# Fitting an antibody to the loops of acylphosphatase

The antibody covers a patch of acylphosphatase formed by two loops, one rich in glycine and the other carrying a tryptophan. Neighbouring helices and strands add a rim with several arginines.

Target sequence: MNQTKPVKKHVYISGRVQGVGFRSFLKSNAARIGINGWVKNLPDGRVEAVFAGEKEKVARILQLAKEGPAWARVDNIEEEDQPYKNDYNGFKIKF

Starting antibody Fv: VH: EVQLVQSGAEVKKPGSSVKVSCKASGYTFSDGILSWVRQAPGQGLEWMGVIFLSKGLTNYAQKFQGRVTITADESTSTAYMELSSLRSEDTAVYYCARPDPSIGTALDYWGQGTLVTVSS VL: NFMLTQPHSVSESPGKTVTISCTRSSGSIDDFFVQWYQQRPGSAPTTVIYEDNKRHSGVPDRFSGSIDSSSNSASLTISGLKTEDEADYYCQSLDESINGMVFGGGTKLTVL

Computed backbone of the complex, before any changes:
Amino acid sequence: MNQTKPVKKHVYISGRVQGVGFRSFLKSNAARIGINGWVKNLPDGRVEAVFAGEKEKVARILQLAKEGPAWARVDNIEEEDQPYKNDYNGFKIKF
Amino acid sequence: EVQLVQSGAEVKKPGSSVKVSCKASGYTFSDGILSWVRQAPGQGLEWMGVIFLSKGLTNYAQKFQGRVTITADESTSTAYMELSSLRSEDTAVYYCARPDPSIGTALDYWGQGTLVTVSS
Amino acid sequence: NFMLTQPHSVSESPGKTVTISCTRSSGSIDDFFVQWYQQRPGSAPTTVIYEDNKRHSGVPDRFSGSIDSSSNSASLTISGLKTEDEADYYCQSLDESINGMVFGGGTKLTVL
Repeated sequence: MNQTKPVKKHVYISGRVQGVGFRSFLKSNAARIGINGWVKNLPDGRVEAVFAGEKEKVARILQLAKEGPAWARVDNIEEEDQPYKNDYNGFKIKF
Repeated sequence: EVQLVQSGAEVKKPGSSVKVSCKASGYTFSDGILSWVRQAPGQGLEWMGVIFLSKGLTNYAQKFQGRVTITADESTSTAYMELSSLRSEDTAVYYCARPDPSIGTALDYWGQGTLVTVSS
Repeated sequence: NFMLTQPHSVSESPGKTVTISCTRSSGSIDDFFVQWYQQRPGSAPTTVIYEDNKRHSGVPDRFSGSIDSSSNSASLTISGLKTEDEADYYCQSLDESINGMVFGGGTKLTVL
């Protein structure tokens, strides 16, 4: 009844990932699953995101990120664990 | 060299169906993304639908939902677009088009077009 | 689920500069790349600009693309106009709601 500790993952997504609706795809799925955090486009062509929430829900959004929206091609995702601090209210697109 | 070669022009009666083929050669179905776009005489480009072969998806513009079916045969590298319940307003040139997967999502390769004329 | 609005026609003299606008009716122009196509009579379209501002192979550098986030629009700019630039021009972007795409209505460029 008690023990799924929340996690926070910081990710960098490489490939044909900008201009293909990746940020909106992640925002919609994060809202549906119940993931907090954010996503933004980087000047180098990558997408950067933070996923914070229940461990199994974060694993689900990461699997969706590996697939990407229909027009995307995901070549690599770099993941880094970070300390969870309940820092986010909802999932937002940053600029 | 990538080429998209379409089937020949067709004349159809209202209420019938048409099935246009698009054979890819040179480069391939490897990415598996192909759209159908039509253009009525003197009019603009109108996107009809797309097939994402590698993801097993098809999607259609709302205007054509229920009338259009896009399929593909990977063994022959051929895509098909079937439009049913034809009306005179469906008279158009029908194009298949696809991106270069190494560049992006712009439609870099186009077939020569297939004129479908719907008349009594 | 959105429209891309272009002027129906534009004209300008050889050697001058023309800009063709493409305004997105809903959602942000910044979320999806804008492509630009040139179509001459009797031919299939060809890509001129991809990924908002990149020229496709073989396209002269007098063609440029840009995005104006404040007006939610894209622009195709052609400087040093030549009579060979006379064509129809279409913008296009992806529509996430249907995993599809939307074309602008097209702009007929006349070089007088």

Numbering runs sequentially along each chain. Every structure and outcome here is computed, and none is measured.

At the start, heavy-chain I33, V50, F52 and T105 and light-chain L94 and M101 surround target W71. Heavy-chain K55 hydrogen-bonds to the backbone of that loop, while CDR-L1 lies along target Q18 to G21 and reaches R23.

## Round 1: heavy-chain F52D, light-chain F32N

Heavy-chain F52 rests against target A70 and W71, and light-chain F32 against target V20 and G21. Making both polar is predicted to be severely damaging, so the starting design stays. No reliable complex emerges, possibly because two nonpolar contacts go at once and aspartate is costly to bury.

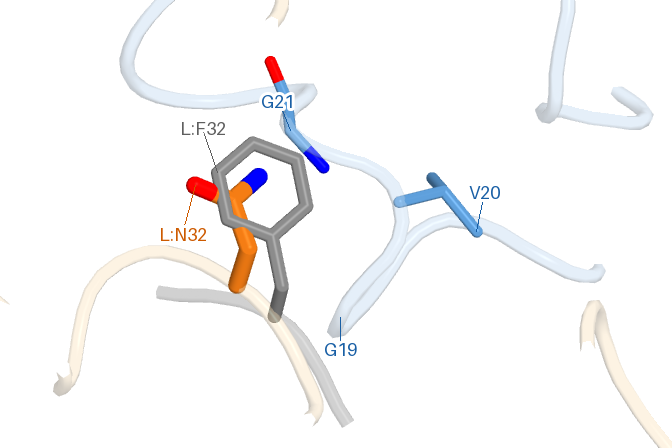
Light-chain F32N beside target G19, V20 and G21, with the old side chain gray, the new one orange and target residues blue. These views use one predicted model apiece and draw its polar contacts as dashes; the discussion ignores those that don't recur across predictions.

## Round 2: light-chain F32T/E96M

Light-chain F32 covers target V20 and G21, while E96 in CDR-L3 only grazes target G21, S24 and F25. The pair is predicted to strengthen binding and gives the best design so far.

The threonine meets target G19, and the methionine reaches V20, G21 and W71. This nonpolar contact may outweigh the losses: light-chain D30 and D31 give up their hydrogen bond and salt bridge to target R23, and heavy-chain K55 its bond to target A70. Neither swap can be credited alone.

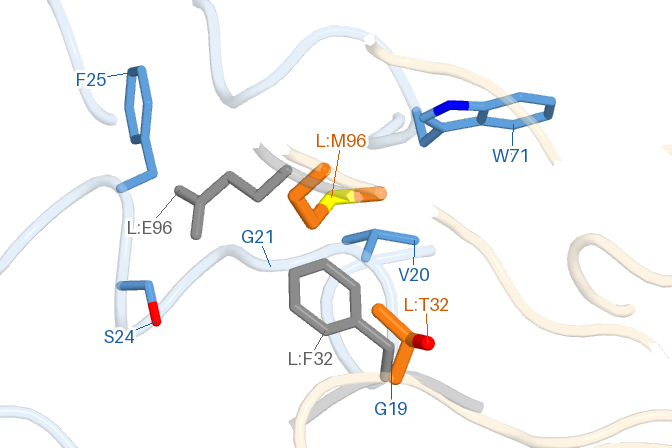
Light-chain F32T/E96M with target G19, V20, G21, S24, F25 and W71.

## Round 3: heavy-chain G104I, light-chain G100A

Heavy-chain G104 in CDR-H3 brushes target R16, and light-chain G100 in CDR-L3 brushes target W71. Giving them side chains is expected to hurt, and neither is kept.

The isoleucine leans on target R16, while the alanine adds little. Elsewhere, hydrogen bonds to target G21, R23 and A70 appear as those to E67 and R73 vanish. This reshuffling suggests that one or both glycines permit a better loop shape.

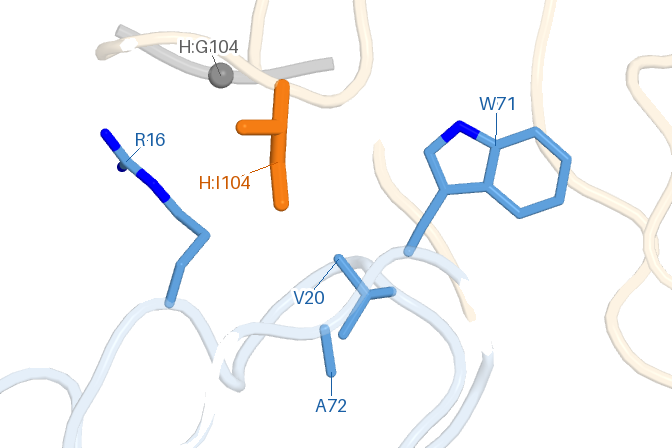
Heavy-chain G104I near target R16, V20, W71 and A72, with the old binder laid onto the new pose.

## Round 4: heavy-chain F52I, light-chain F33S

Heavy-chain F52 in CDR-H2 contacts target A70 and W71, and light-chain F33 in CDR-L1 covers target Q18 and G19. Replacing both rings is predicted to boost binding, and the swaps join those of round 2.

The isoleucine touches only target A70, and the serine sits against G19 with a backbone-to-backbone hydrogen bond. Light-chain T32 gains target V20 and light-chain D30 regains target R23, although light-chain M96 leaves target W71. Smaller side chains may let CDR-L1 settle more favorably.

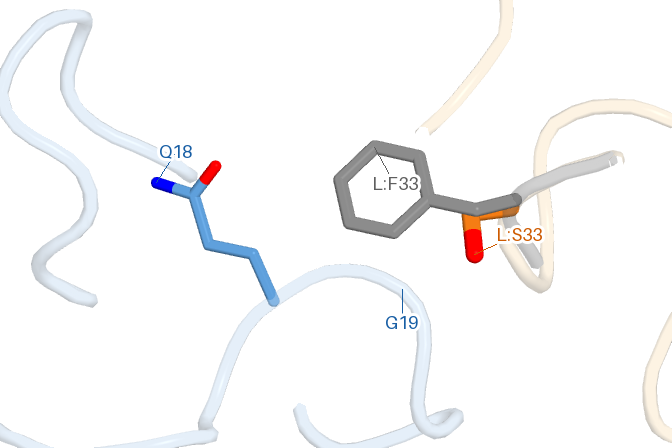
Light-chain F33S beside target Q18 and G19.

## Round 5: light-chain T32R/G100D

Light-chain T32 now lies against target G19 and V20, with light-chain G100 at the edge of target W71. These charged replacements are predicted to diminish binding sharply and are dropped. The model cannot place the antibody with confidence. Arginine may be too long for this spot, and neither charge has an obvious partner there.

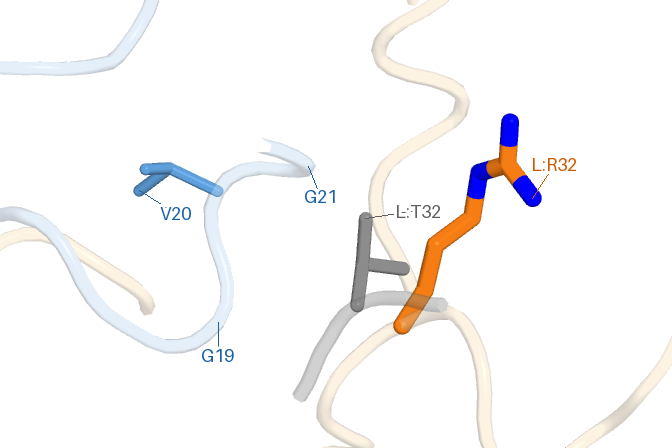
Light-chain T32R, laid onto the earlier design's pose, near target G19, V20 and G21.

## Round 6: heavy-chain I33V, light-chain L94V

Heavy-chain I33 in CDR-H1 touches target W71, and light-chain L94 in CDR-L3 spans target V20 and W71. Trimming a carbon from each is predicted to be very harmful, so the round 4 design stands.

Both valines still reach target W71, but the light-chain one loses V20, and the backbone of light-chain N99 no longer bonds to the tryptophan. Looser packing between the two target loops is a likely cause.

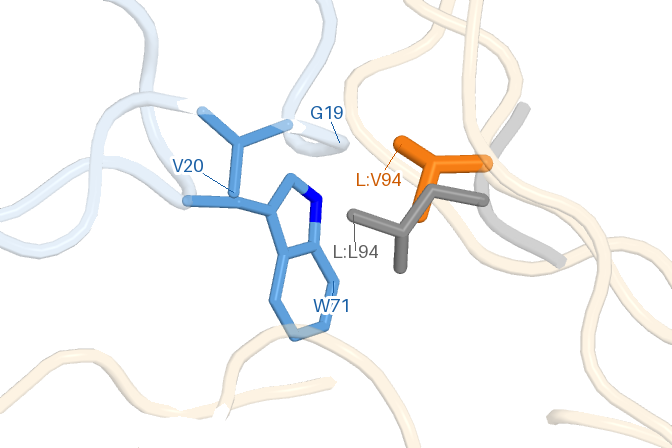
Light-chain L94V with target G19, V20 and W71.

## Round 7: heavy-chain S35Q, light-chain L94K

Heavy-chain S35 has only glancing contact with target W71, whereas light-chain L94 presses on both that residue and target V20. The swaps are predicted to weaken binding greatly and are set aside. No dependable pose results. Lysine would bring charge into a nonpolar contact, and glutamine might crowd the tryptophan.

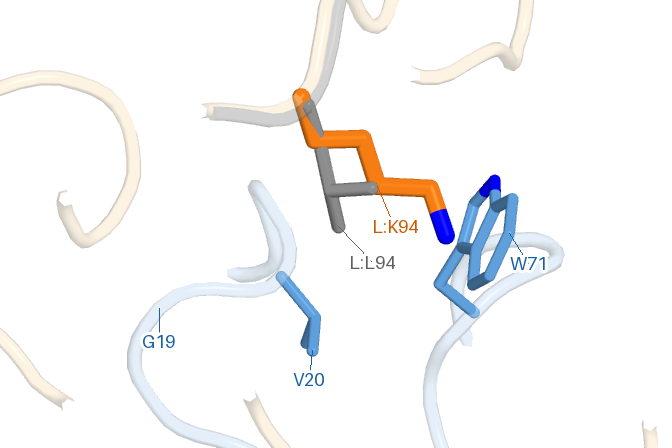
Light-chain L94K, laid onto the earlier design's pose, near target G19, V20 and W71.

## Round 8: light-chain S33F/M96E

Light-chain S33 holds target G19, and light-chain M96 now contacts target G21 and P69. Restoring the starting residues is predicted to be advantageous. This becomes the best design so far, retaining heavy-chain F52I and light-chain F32T.

The phenylalanine keeps the backbone bond to target G19 and also covers Q18, while the glutamate lies against G21 and F25. Wider coverage may explain the gain. Light-chain N99 loses its bond to target W71 here too, so that bond appears dispensable.

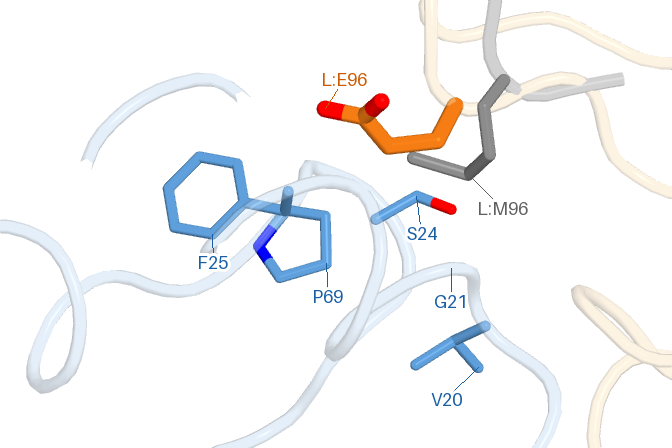
Light-chain M96E with target V20, G21, S24, F25 and P69.

## Round 9: heavy-chain L57N, light-chain E96D

Heavy-chain L57 in CDR-H2 skims target A70, and light-chain E96 rests on target G21 and F25. Together the swaps are expected to hurt badly, and both are discarded. The complex is too uncertain to read. Aspartate keeps the charge, so its shorter reach, or the loss of the nonpolar leucine, may be responsible.

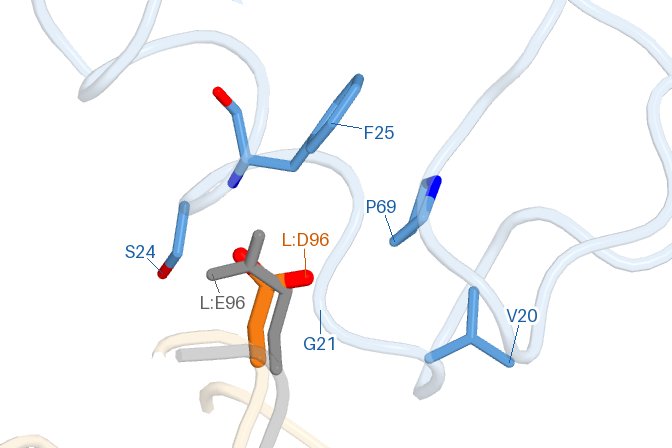
Light-chain E96D with target V20, G21, S24, F25 and P69.

## Round 10: heavy-chain D31T/S102V

Heavy-chain D31 in CDR-H1 forms a salt bridge with target R16, while S102 in CDR-H3 has no lasting target contact. This variant is predicted to diminish binding and is not carried forward. Neither new residue engages the target steadily, making the lost charge pair the simplest explanation.

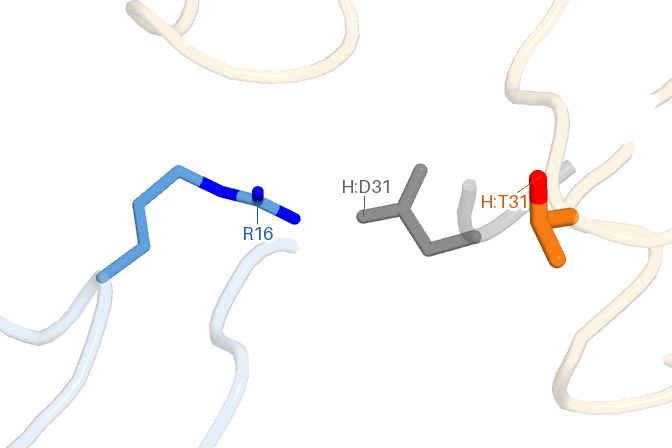
Heavy-chain D31T beside target R16.

## Round 11: heavy-chain V50M/K55N

In CDR-H2, V50 touches target W71, and K55 hydrogen-bonds to the backbone of target E67, P69, A70 and A72. Changing both is predicted to be highly damaging, leaving the round 8 design in place.

No convincing pose is found. Asparagine probably lacks the reach and charge to gather backbone carbonyls as lysine does, and methionine may crowd the tryptophan.

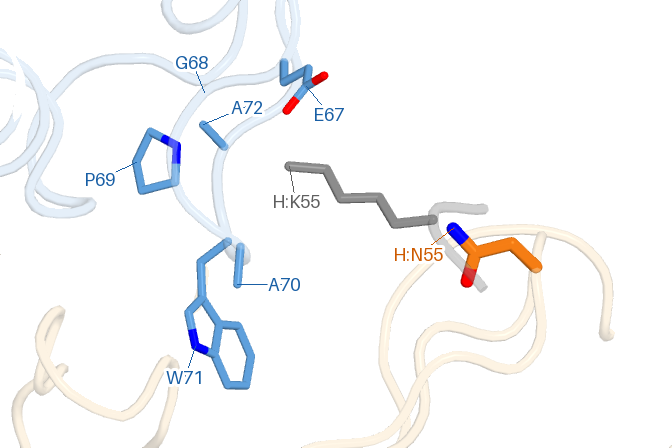
Heavy-chain K55N, laid onto the earlier design's pose, beside target E67 through A72.

## Round 12: heavy-chain P101W, light-chain D31T

Heavy-chain P101 in CDR-H3 lightly contacts target R16 and R73, and light-chain D31 hydrogen-bonds to target S24. The pair is predicted to weaken binding substantially and is rejected.

Despite its size, the new tryptophan only skirts the arginines. The threonine trades target S24 for a backbone bond with G21. Losing the S24 bond or proline's rigidity could matter, but the contacts do not explain so large an effect.

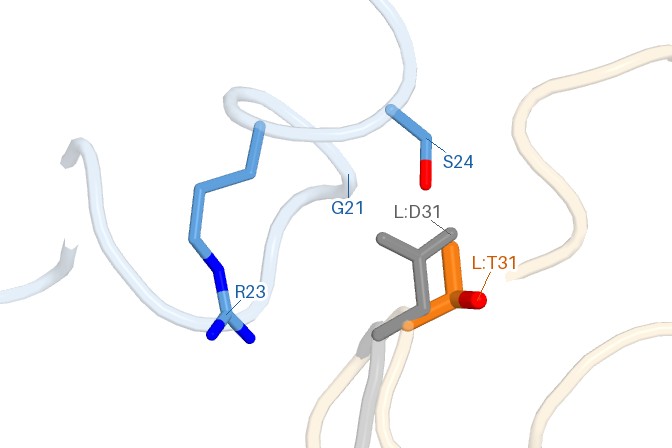
Light-chain D31T with target G21, R23 and S24.

## Round 13: heavy-chain P101D/T105H

Both CDR-H3 residues make only faint contact, P101 with target R16 and R73, and T105 with target R16, V20 and W71. Their replacement is predicted to be very harmful and is not kept.

The aspartate forms no salt bridge, while the histidine packs against target R16 and V20 and bonds to the Q18 backbone. These added contacts leave the result unexplained, though the loop may depend on proline for its shape.

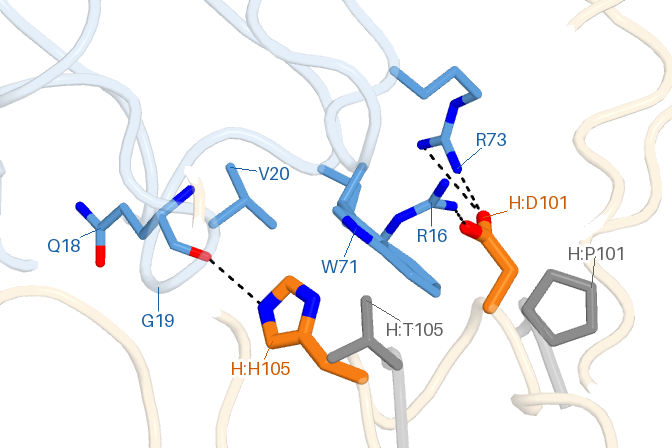
Heavy-chain P101D/T105H with target R16, Q18, G19, V20, W71 and R73.

## Round 14: heavy-chain V50Y, light-chain F33Q

Heavy-chain V50 supports target W71, and light-chain F33 covers target Q18 and G19. These swaps are expected to hurt severely, so the best design so far is unchanged. The antibody has no trustworthy placement. Since light-chain position 33 accepts serine in round 4, tyrosine crowding the tryptophan seems the likelier cause.

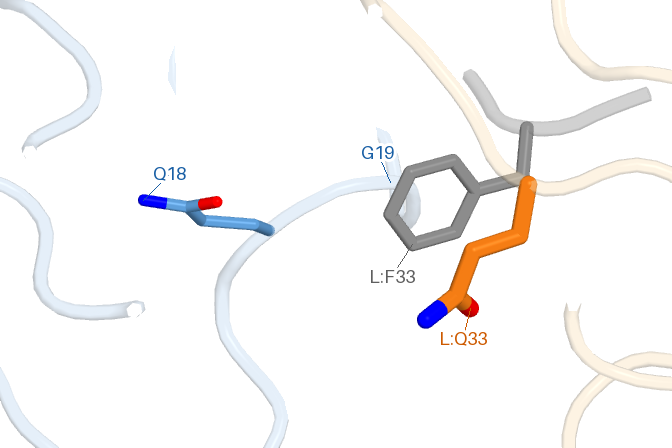
Light-chain F33Q beside target Q18 and G19.

## Round 15: light-chain L94W/E96L

In CDR-L3, L94 bridges target V20 and W71, and E96 meets target G21 and F25. The more hydrophobic pair is predicted to diminish binding greatly and is dropped. No clear binding mode remains. The new tryptophan may be too bulky to fit between the target loops, though the leucine may also contribute.

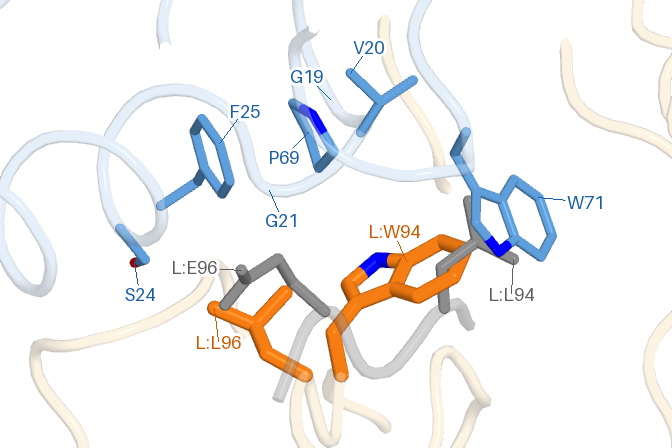
Light-chain L94W/E96L with target residues including V20, G21, F25 and W71.

## Round 16: heavy-chain D31M, light-chain L94F

Heavy-chain D31 pairs with target R16, and light-chain L94 sits against target V20 and W71. This combination is predicted to be severely damaging and is not adopted. Its pose is unreliable. Methionine cannot make the salt bridge, and a rigid ring may fit poorly in leucine's place.

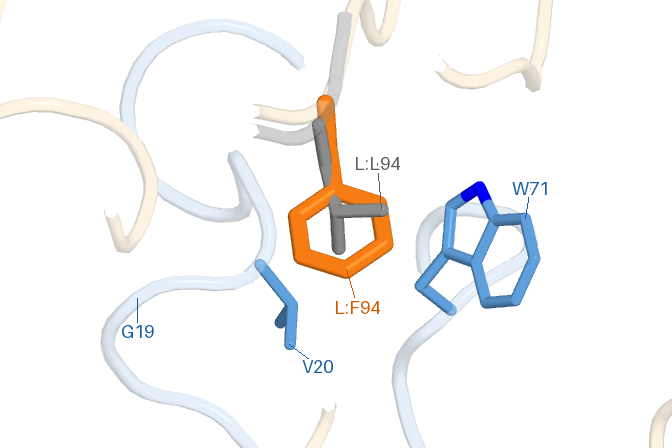
Light-chain L94F with target G19, V20 and W71.

## The final design

The round 8 design ranks highest overall.

Final sequences: VH: EVQLVQSGAEVKKPGSSVKVSCKASGYTFSDGILSWVRQAPGQGLEWMGVIILSKGLTNYAQKFQGRVTITADESTSTAYMELSSLRSEDTAVYYCARPDPSIGTALDYWGQGTLVTVSS VL: NFMLTQPHSVSESPGKTVTISCTRSSGSIDDTFVQWYQQRPGSAPTTVIYEDNKRHSGVPDRFSGSIDSSSNSASLTISGLKTEDEADYYCQSLDESINGMVFGGGTKLTVL

It differs from the start only by heavy-chain F52I and light-chain F32T. Together they are predicted to strengthen binding greatly, and the interface is modelled with confidence.

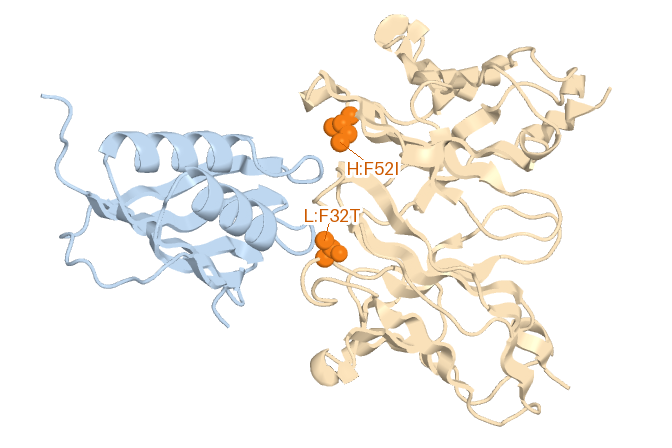
The whole final complex, with the target pale blue, the antibody pale orange and the side chains that differ from the start as orange spheres.

## What this target wants from a binder

The predictions favor a snug, non-aromatic, hydrophobic lining around target W71, made of heavy-chain I33 and V50 and light-chain L94 and M101, with heavy-chain I52 against target A70. Along the glycine-rich loop, they favor a compact threonine at light-chain 32, alongside light-chain F33 over target Q18 and G19 and light-chain E96 reaching target G21 and F25. The preferred polar anchors are the long, positive heavy-chain K55 on the backbone near target W71, acidic heavy-chain D31 against target R16, and light-chain D30 and D31 at target R23 and S24.

Because the swaps come in pairs, advice on single positions is an inference. The predictions argue against enlarging heavy-chain V50, making light-chain L94 smaller, charged or aromatic, putting charge into nonpolar contacts, and removing the polar anchors. They also favor keeping heavy-chain P101 and the glycines at heavy-chain 104 and light-chain 100, even though these hardly touch the target.